The site to be covered on the bacterial 16S rRNA (guanine(966)-N(2))-methyltransferase RsmD is made largely of loops, where nonpolar side chains lie among acidic groups and exposed backbone. A binder has to cover the greasy parts while offering partners to the polar atoms it takes away from water. Here the candidate is a helical minibinder of 76 residues. Every structure and outcome below is a computed view of the interface, with no laboratory measurement behind it.

Target sequence: MPAICSMVRIISGCFKGHLIKTNQNPLLRPTSDRVKESLFSILGNLDNQRVIDLFAGSGNLGLEAISRGAESCIMVENNSQQIRLIEENISRLGLEDVVRIVKNDVRRFLKKPPETDLILADPPYNYQYFNELLNLLIGKFKAATIALEAGKHLVIPENIQNYVQSQRLIGETSLTIMRV

Starting binder: EELFDEEEAEEIFRLYKAGRPARALKLLRKRRRNAKGRESAEDFERFLEFLAKKFKRKSRRFHRFIMAILRSFRRR

Co-folded model of the target and the binder:
């Protein structure tokens, strides 16, 4: 099998140092270590948190959350190749009973999402339903933190501004934390 | 050699099997945090080895889970 996968590292927590297989496709590049470390520093303690990883990819962000104490993670991903990577990564860590993989489109999943404490959202570049996504995130969850990764030029619509708790810029990436 | 609390070990396994590995990790972190110095680090490592051996035949997933934690601990 060709060595087209790259690796990222779990930065902290009970699985610190373990490598996570990711896709080397430049259009599907994983969150950089700088961005991941900044995100989880902002989020702080994740003990007992129920997490949804909406554009899960290979599970990079969701697995970091679990390593840092998250109770469970639902990983929403529609691409079969990425799902196979999630399955490989969770199997190596013995986390099959912590992670629930949902093969679905994110907007369809968000029609009736389960209760959660933290939502991680890292939509692909040029996600054509970005405004609809924002409205679903603020409209479908209660008492939850939403961590949104986007490009550095992201402009938060006026109707969303009241939910924003913080925003950070790391290189070409913005991290927006919202509370609903 | 050293005797480990069987009830603590069973509780950790029970939580993992119930789909609550984060709670099992919390107990492991508490045991680790109550340790002081090198002797306590060796004790925690041996406890993880004990867990891995004790439940290997009952759950290969739990075994991989404990071994992953052990490998992370050893690489510090």
């Amino acid at each position: 099998m060709p060595a087209i996968c790259s690796m990222v590292r779990i930065i902290s927590g009970c699985f610190k140092g373990h490598l996570i297989k990711t896709n080397q496709n430049p259009l599907l590049r994983p969150t950089s270590d700088r961005v991941k470390e900044s995100l989880f520093s902002i989020l702080g303690n994740l003990d007992n948190q129920r997490v949804i990883d909406l554009f899960a990819g290979s599970g990079n962000l969701g697995l970091e959350a679990i390593s840092r104490g998250a109770e469970s993670c639902i990983m929403v991903e529609n691409n079969s190749q990425q799902i196979r990577l999630i399955e490989e990564n969770i199997s190596r860590l013995g986390l099959e009973d912590v992670v629930r993989i949902v093969k679905n489109d994110v907007r369809r999943f968000l029609k009736k999402p389960p209760e959660t404490d933290l939502i991680l959202a890292d939509p692909p570049y040029n996600y054509q339903y970005f405004n609809e996504l924002l409205n679903l995130l603020i409209g479908k969850f209660k008492a939850a933190t939403i961590a949104l990764e986007a490009g550095k030029h992201l402009v938060i619509p006026e109707n969303i501004q009241n939910y924003v708790q913080s925003q950070r810029l790391i290189g070409e990436t913005s991290l927006t934390i919202m509370r609903v | 050699e050293e005797l480990f609390d069987e009830e603590e070990a069973e509780e950790i396994f029970r939580l993992y099997k119930a789909g609550r590995p984060a709670r099992a990790l919390k107990l492991l972190r508490k045991r680790r945090r109550n340790a002081k110095g090198r002797e306590s680090a060796e004790d925690f490592e041996r406890f993880l080895e004990f867990l891995a051996k004790k439940f290997k035949r009952k759950s290969r997933r739990f075994h991989r889970f404990i071994m992953a934690i052990l490998r992370s601990f050893r690489r510090r």

At the outset, binder helix 2 lies along target C14, D47, E71 and V98, while helix 4 covers target F15, H18 and the stretch from S91 to D97. All mutations are in the binder, and each variant is compared with the parent sequence, the best design up to that point.

Computed against the parent sequence, F65M is positive for binding. On helix 4, phenylalanine touches target F15, G94 and L95; methionine keeps F15 and G94. Elsewhere, binder L25 reaches target F15 and binder K26 pairs with target D47, though binder Y16 and A68 lose hydrogen bonds. A flexible nonpolar chain may let the helices settle better than a rigid ring does. F65M is carried forward.

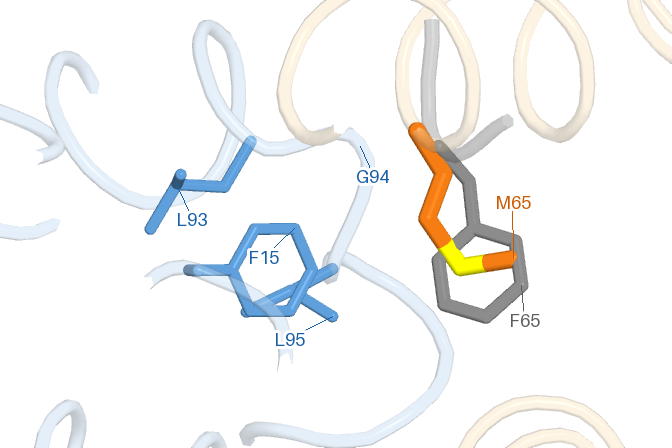
F65M beside target F15, L93, G94 and L95, with the old side chain gray, the new one orange and target residues blue. Only one of the repeated predictions is pictured each time, with dashes for its possible hydrogen bonds; the text counts only contacts that most of the models share.

Relative to the parent sequence, Y16H, L28Y and R32H make a far poorer predicted binder. In the parent, Y16 on helix 1 grazes target D97, L28 on helix 2 grazes target C14, and R32 hydrogen bonds to the backbone of target C14 and K16. The variant has no reliable placement on the target, and the three effects cannot be separated.

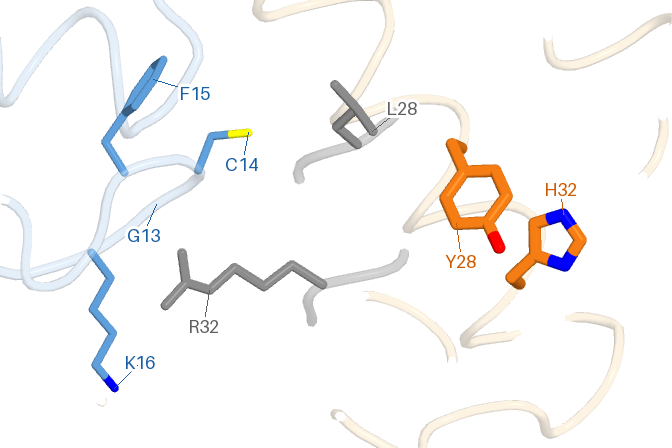
R32H and L28Y near target C14, F15 and K16, with the variant laid onto the earlier design's pose.

Together, S40G, M65I and A68G make the modelled interaction much weaker, leaving the binding mode uncertain. Binder S40 on helix 3 has no lasting target contact, whereas M65 and A68 both lie against target F15. Glycines can loosen helices and isoleucine branches close to the backbone, so either the fold or the fit could be suffering.

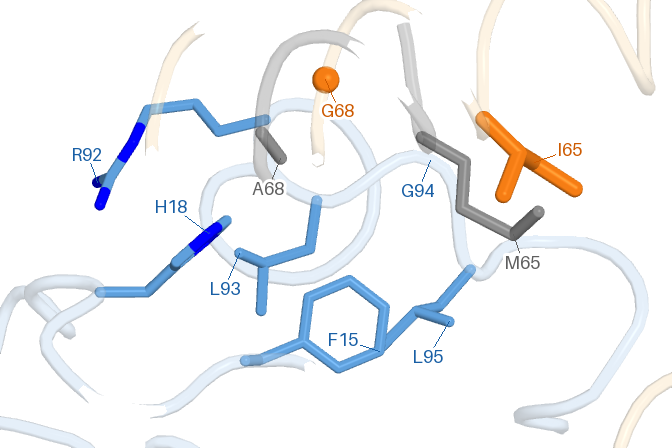
M65I and A68G near target F15, L93 and G94.

The entry for M65S is a large predicted regression, with no dependable docked structure. Serine is too short and polar to replace methionine's contact with target F15 and G94, which suggests that this position needs nonpolar bulk.

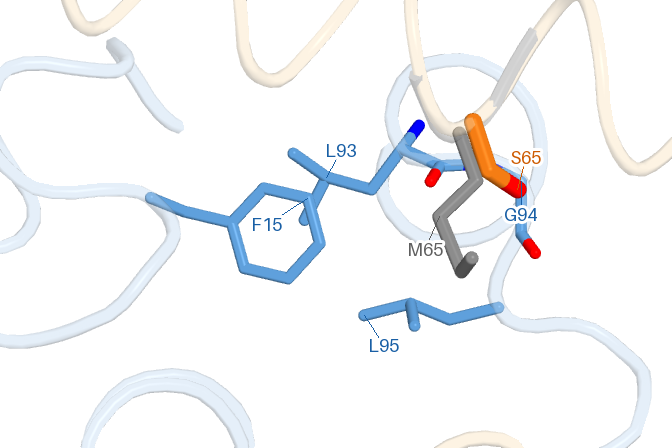
M65S near target F15 and G94, with the variant laid onto the earlier design's pose.

It would seem that R29W leaves predicted affinity far lower. From helix 2, the arginine runs along target G13, C14 and R68 and forms a salt bridge with target D47. With tryptophan, the complex cannot be placed with confidence. A broad, neutral ring is probably a poor substitute for a slender chain with a polar tip.

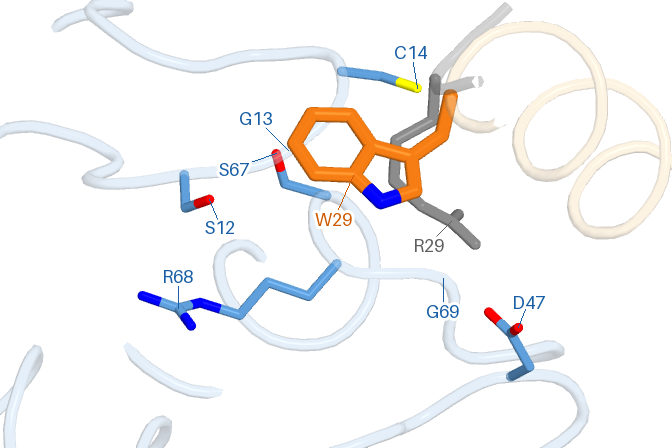
R29W near target G13, C14, D47 and R68.

The variant with P21W, L25V and R29D probably binds worse than the parent sequence in the model. Along helix 2, W21 extends proline's contact with target V98 to F15, I66 and E71, and hydrogen bonds to the target A70 backbone. However, binder V25 touches target C14 instead of F15, and binder D29 gives up arginine's contacts, plausibly repelled by target D47. The tryptophan's added contacts are not enough to rescue the combination.

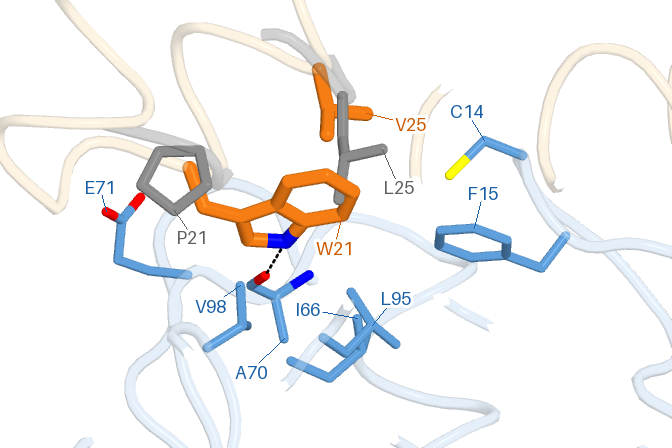
P21W and L25V among target C14, F15, I66, E71 and V98.

Computed against the parent sequence, R32F is strongly positive for binding. This helix 2 position trades hydrogen bonds to the backbone of target C14 and K16 for a ring resting against C14. Binder K26 and R29 both leave target D47: K26 now hydrogen bonds to target N48, while R29 bonds to the target I66 backbone and meets G69. The gain may come from covering the nonpolar cysteine, from this rearrangement, or from both. R32F joins the parent sequence.

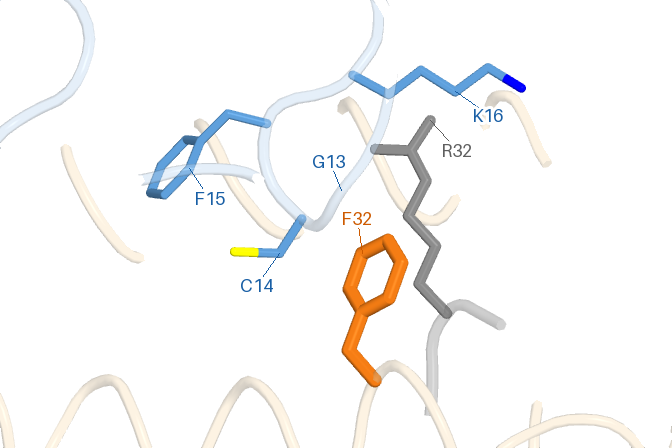
R32F beside target G13, C14, F15 and K16.

R71E gives a roughly equivalent binder in the prediction. Either side chain on helix 4 leans against target H18, so the sign of the charge appears to matter little here. The parent sequence keeps R71.

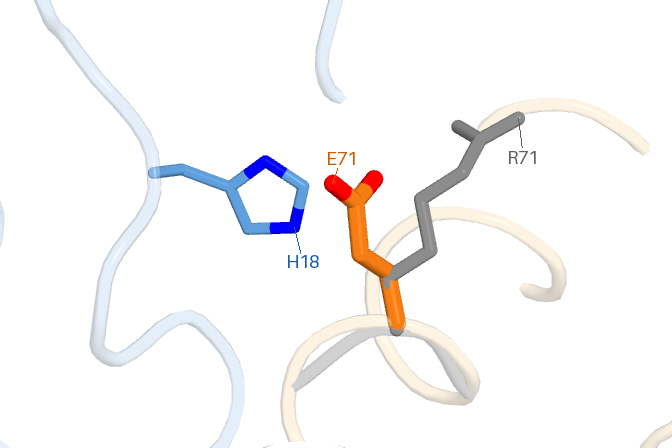
R71E beside target H18.

K26L makes the predicted interaction much weaker. The lysine on helix 2 hydrogen bonds to target N48, whereas leucine only brushes it. Leaving that amide without its polar partner is a likely cause.

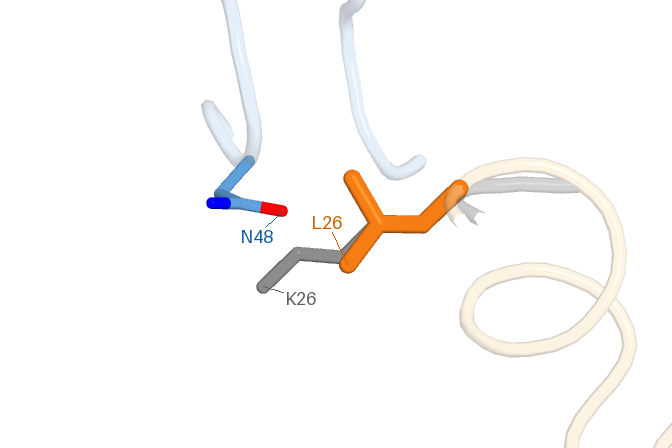
K26L beside target N48.

The entry combining F32P, R71E and S72T is a steep computed regression. Proline, which tends to break helices, loses the contact with target C14. On helix 4, T72 retains serine's hydrogen bond to the target K16 backbone but not those to C14 and H18. Binder K26 and R29 also lose hydrogen bonds. Since R71E alone is neutral and still touches target H18, suspicion falls on the other two mutations.

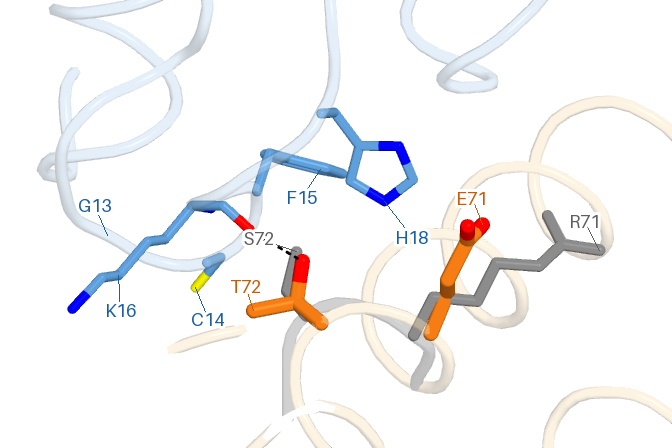
S72T and R71E near target C14, F15, K16 and H18.

K17M, P21A and F32Q together appear to leave modelled affinity far lower. Binder position 17 on helix 1 makes no sustained contact with either side chain. Alanine at 21 keeps target D97 but loses V98, and glutamine at 32 scarcely reaches target C14. Thinner nonpolar contact along helix 2 could explain the decline, though no single mutation is isolated.

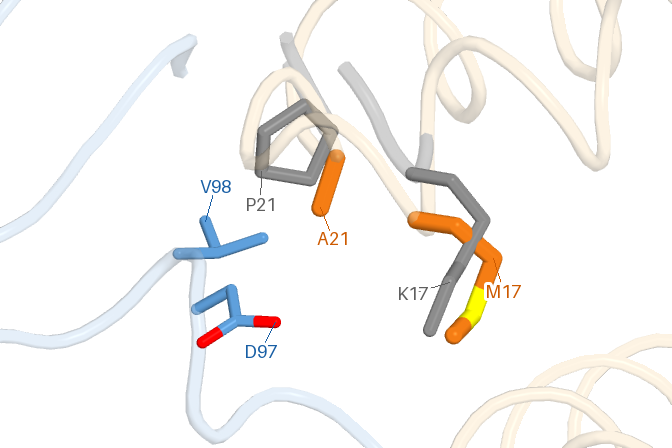
P21A and K17M, with target D97 and V98.

The prediction is that R29N, F32R and R71F together probably bind much worse. Binder N29 still touches target C14 but lacks arginine's hydrogen bonds to the backbone of target I66, G69 and A70. Binder R32 bonds to the backbone of target G13 and C14, yet reverses an earlier gain, while binder F71 stays against target H18. The helix 2 changes are the likelier causes.

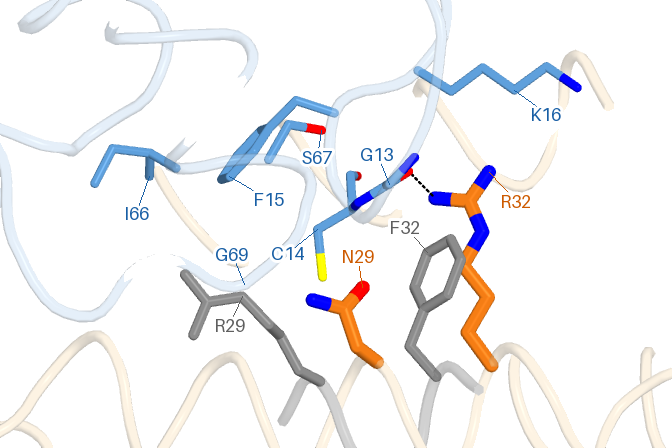
R29N and F32R near target G13, C14, I66 and G69.

Computed against the parent sequence, K26Q, R61K and R75N are jointly positive for binding. Glutamine preserves the hydrogen bond to target N48. On helix 4, K61 preserves the contact with target E96 and the salt bridge to D97, while N75 gives up arginine's contacts with target K16 and G17. These contacts do not explain the improvement, and no one mutation can be credited. All three are carried forward.

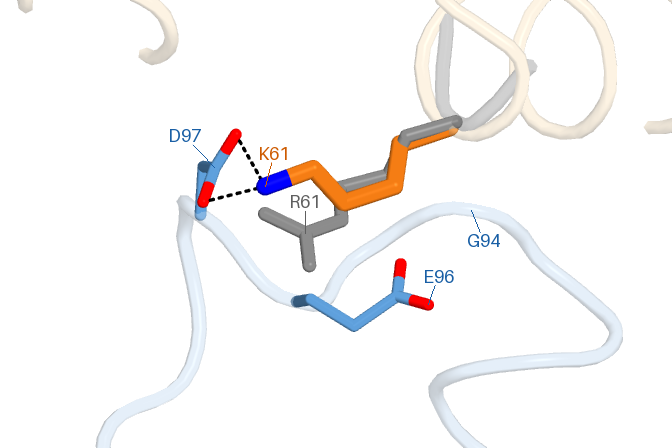
R61K beside target G94, E96 and D97.

Y16F, R33S and R64H make a far poorer predicted binder, with no trustworthy docking arrangement. Each removes a polar link: binder Y16 hydrogen bonds to target D97, R33 on helix 2 pairs with target D47, and R64 on helix 4 engages target E96 and the S91 backbone. Losing partners for the target's acids may be costly, although the individual shares are unknown.

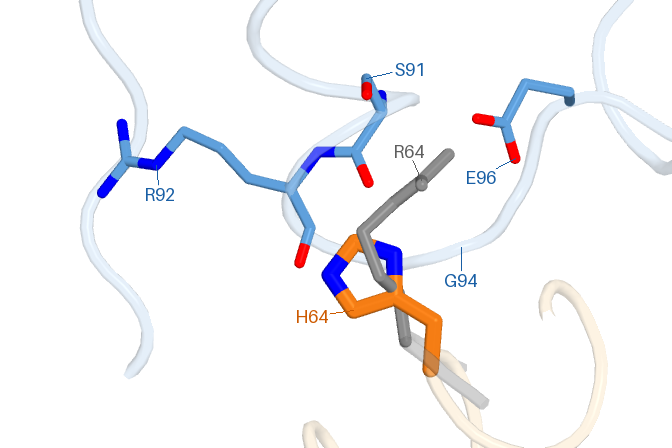
R64H near target S91 and E96.

L25W makes the computed interaction much weaker. Leucine touches target F15; tryptophan adds C14, I66, E71, V98 and a hydrogen bond to the A70 backbone. Meanwhile, binder R29 loses target C14 and its bonds to the I66 and A70 backbone, turning to N48. The large ring seems to win its contacts by displacing a useful neighbour.

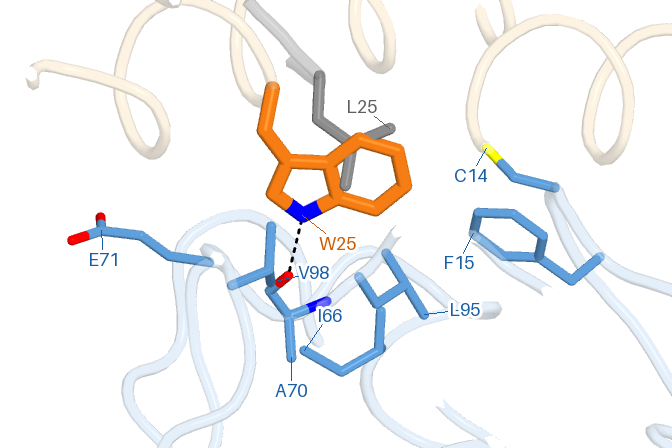
L25W among target C14, F15, I66, A70, E71 and V98.

The entry for P21N is a large predicted regression. Both residues touch target D97, so the contacts offer no explanation. Proline may help shape the beginning of binder helix 2, but that remains an inference.

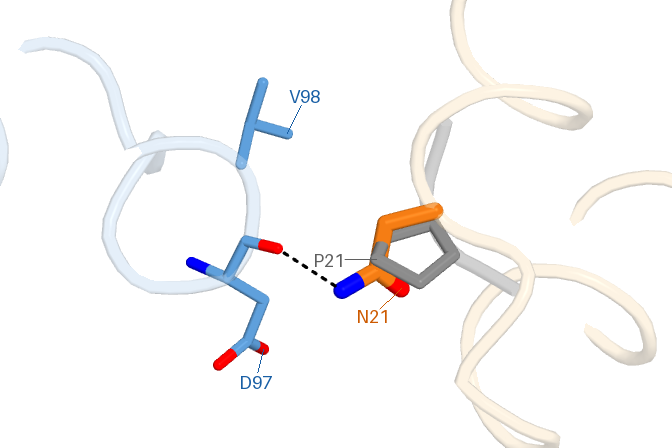
P21N near target D97 and V98.

The best design overall carries K26Q, R32F, R61K, F65M and R75N. It is predicted to bind far better than the starting binder, and its interface is modelled with confidence.

Final binder: EELFDEEEAEEIFRLYKAGRPARALQLLRKRFRNAKGRESAEDFERFLEFLAKKFKRKSRKFHRMIMAILRSFRNR

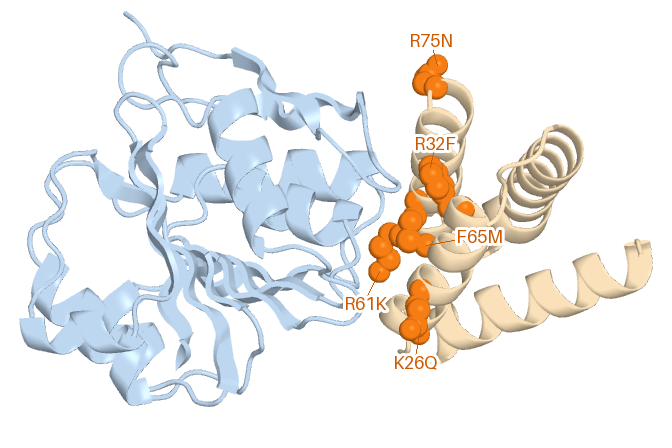
The whole final complex, with the target pale blue, the binder pale orange and side chains that differ from the start as orange spheres.

The predictions favor a nonpolar centre over target C14 and F15. Binder F32 covers C14, while L25, M65, A68 and I69 gather around F15. Size and shape matter: methionine is preferred to phenylalanine or serine at 65, leucine to tryptophan at 25, and proline to asparagine at 21.

Around that centre, the predictions favor well-placed polar groups. Binder position 26 appears to need a hydrogen-bonding partner for target N48, and position 29 suits an arginine that reaches the backbone of target I66, G69 and A70. Binder Y16, R33, K61 and R64 meet the acids at target D47, E96 and D97, and binder S72 bonds to the loop around target F15, though none of these is tested alone. Binder position 71 tolerates either charge. The changes to avoid are those that shrink the nonpolar centre, put leucine opposite target N48, or add tryptophan at binder position 25 or 29, since even a wider contact surface can come with weaker predicted binding.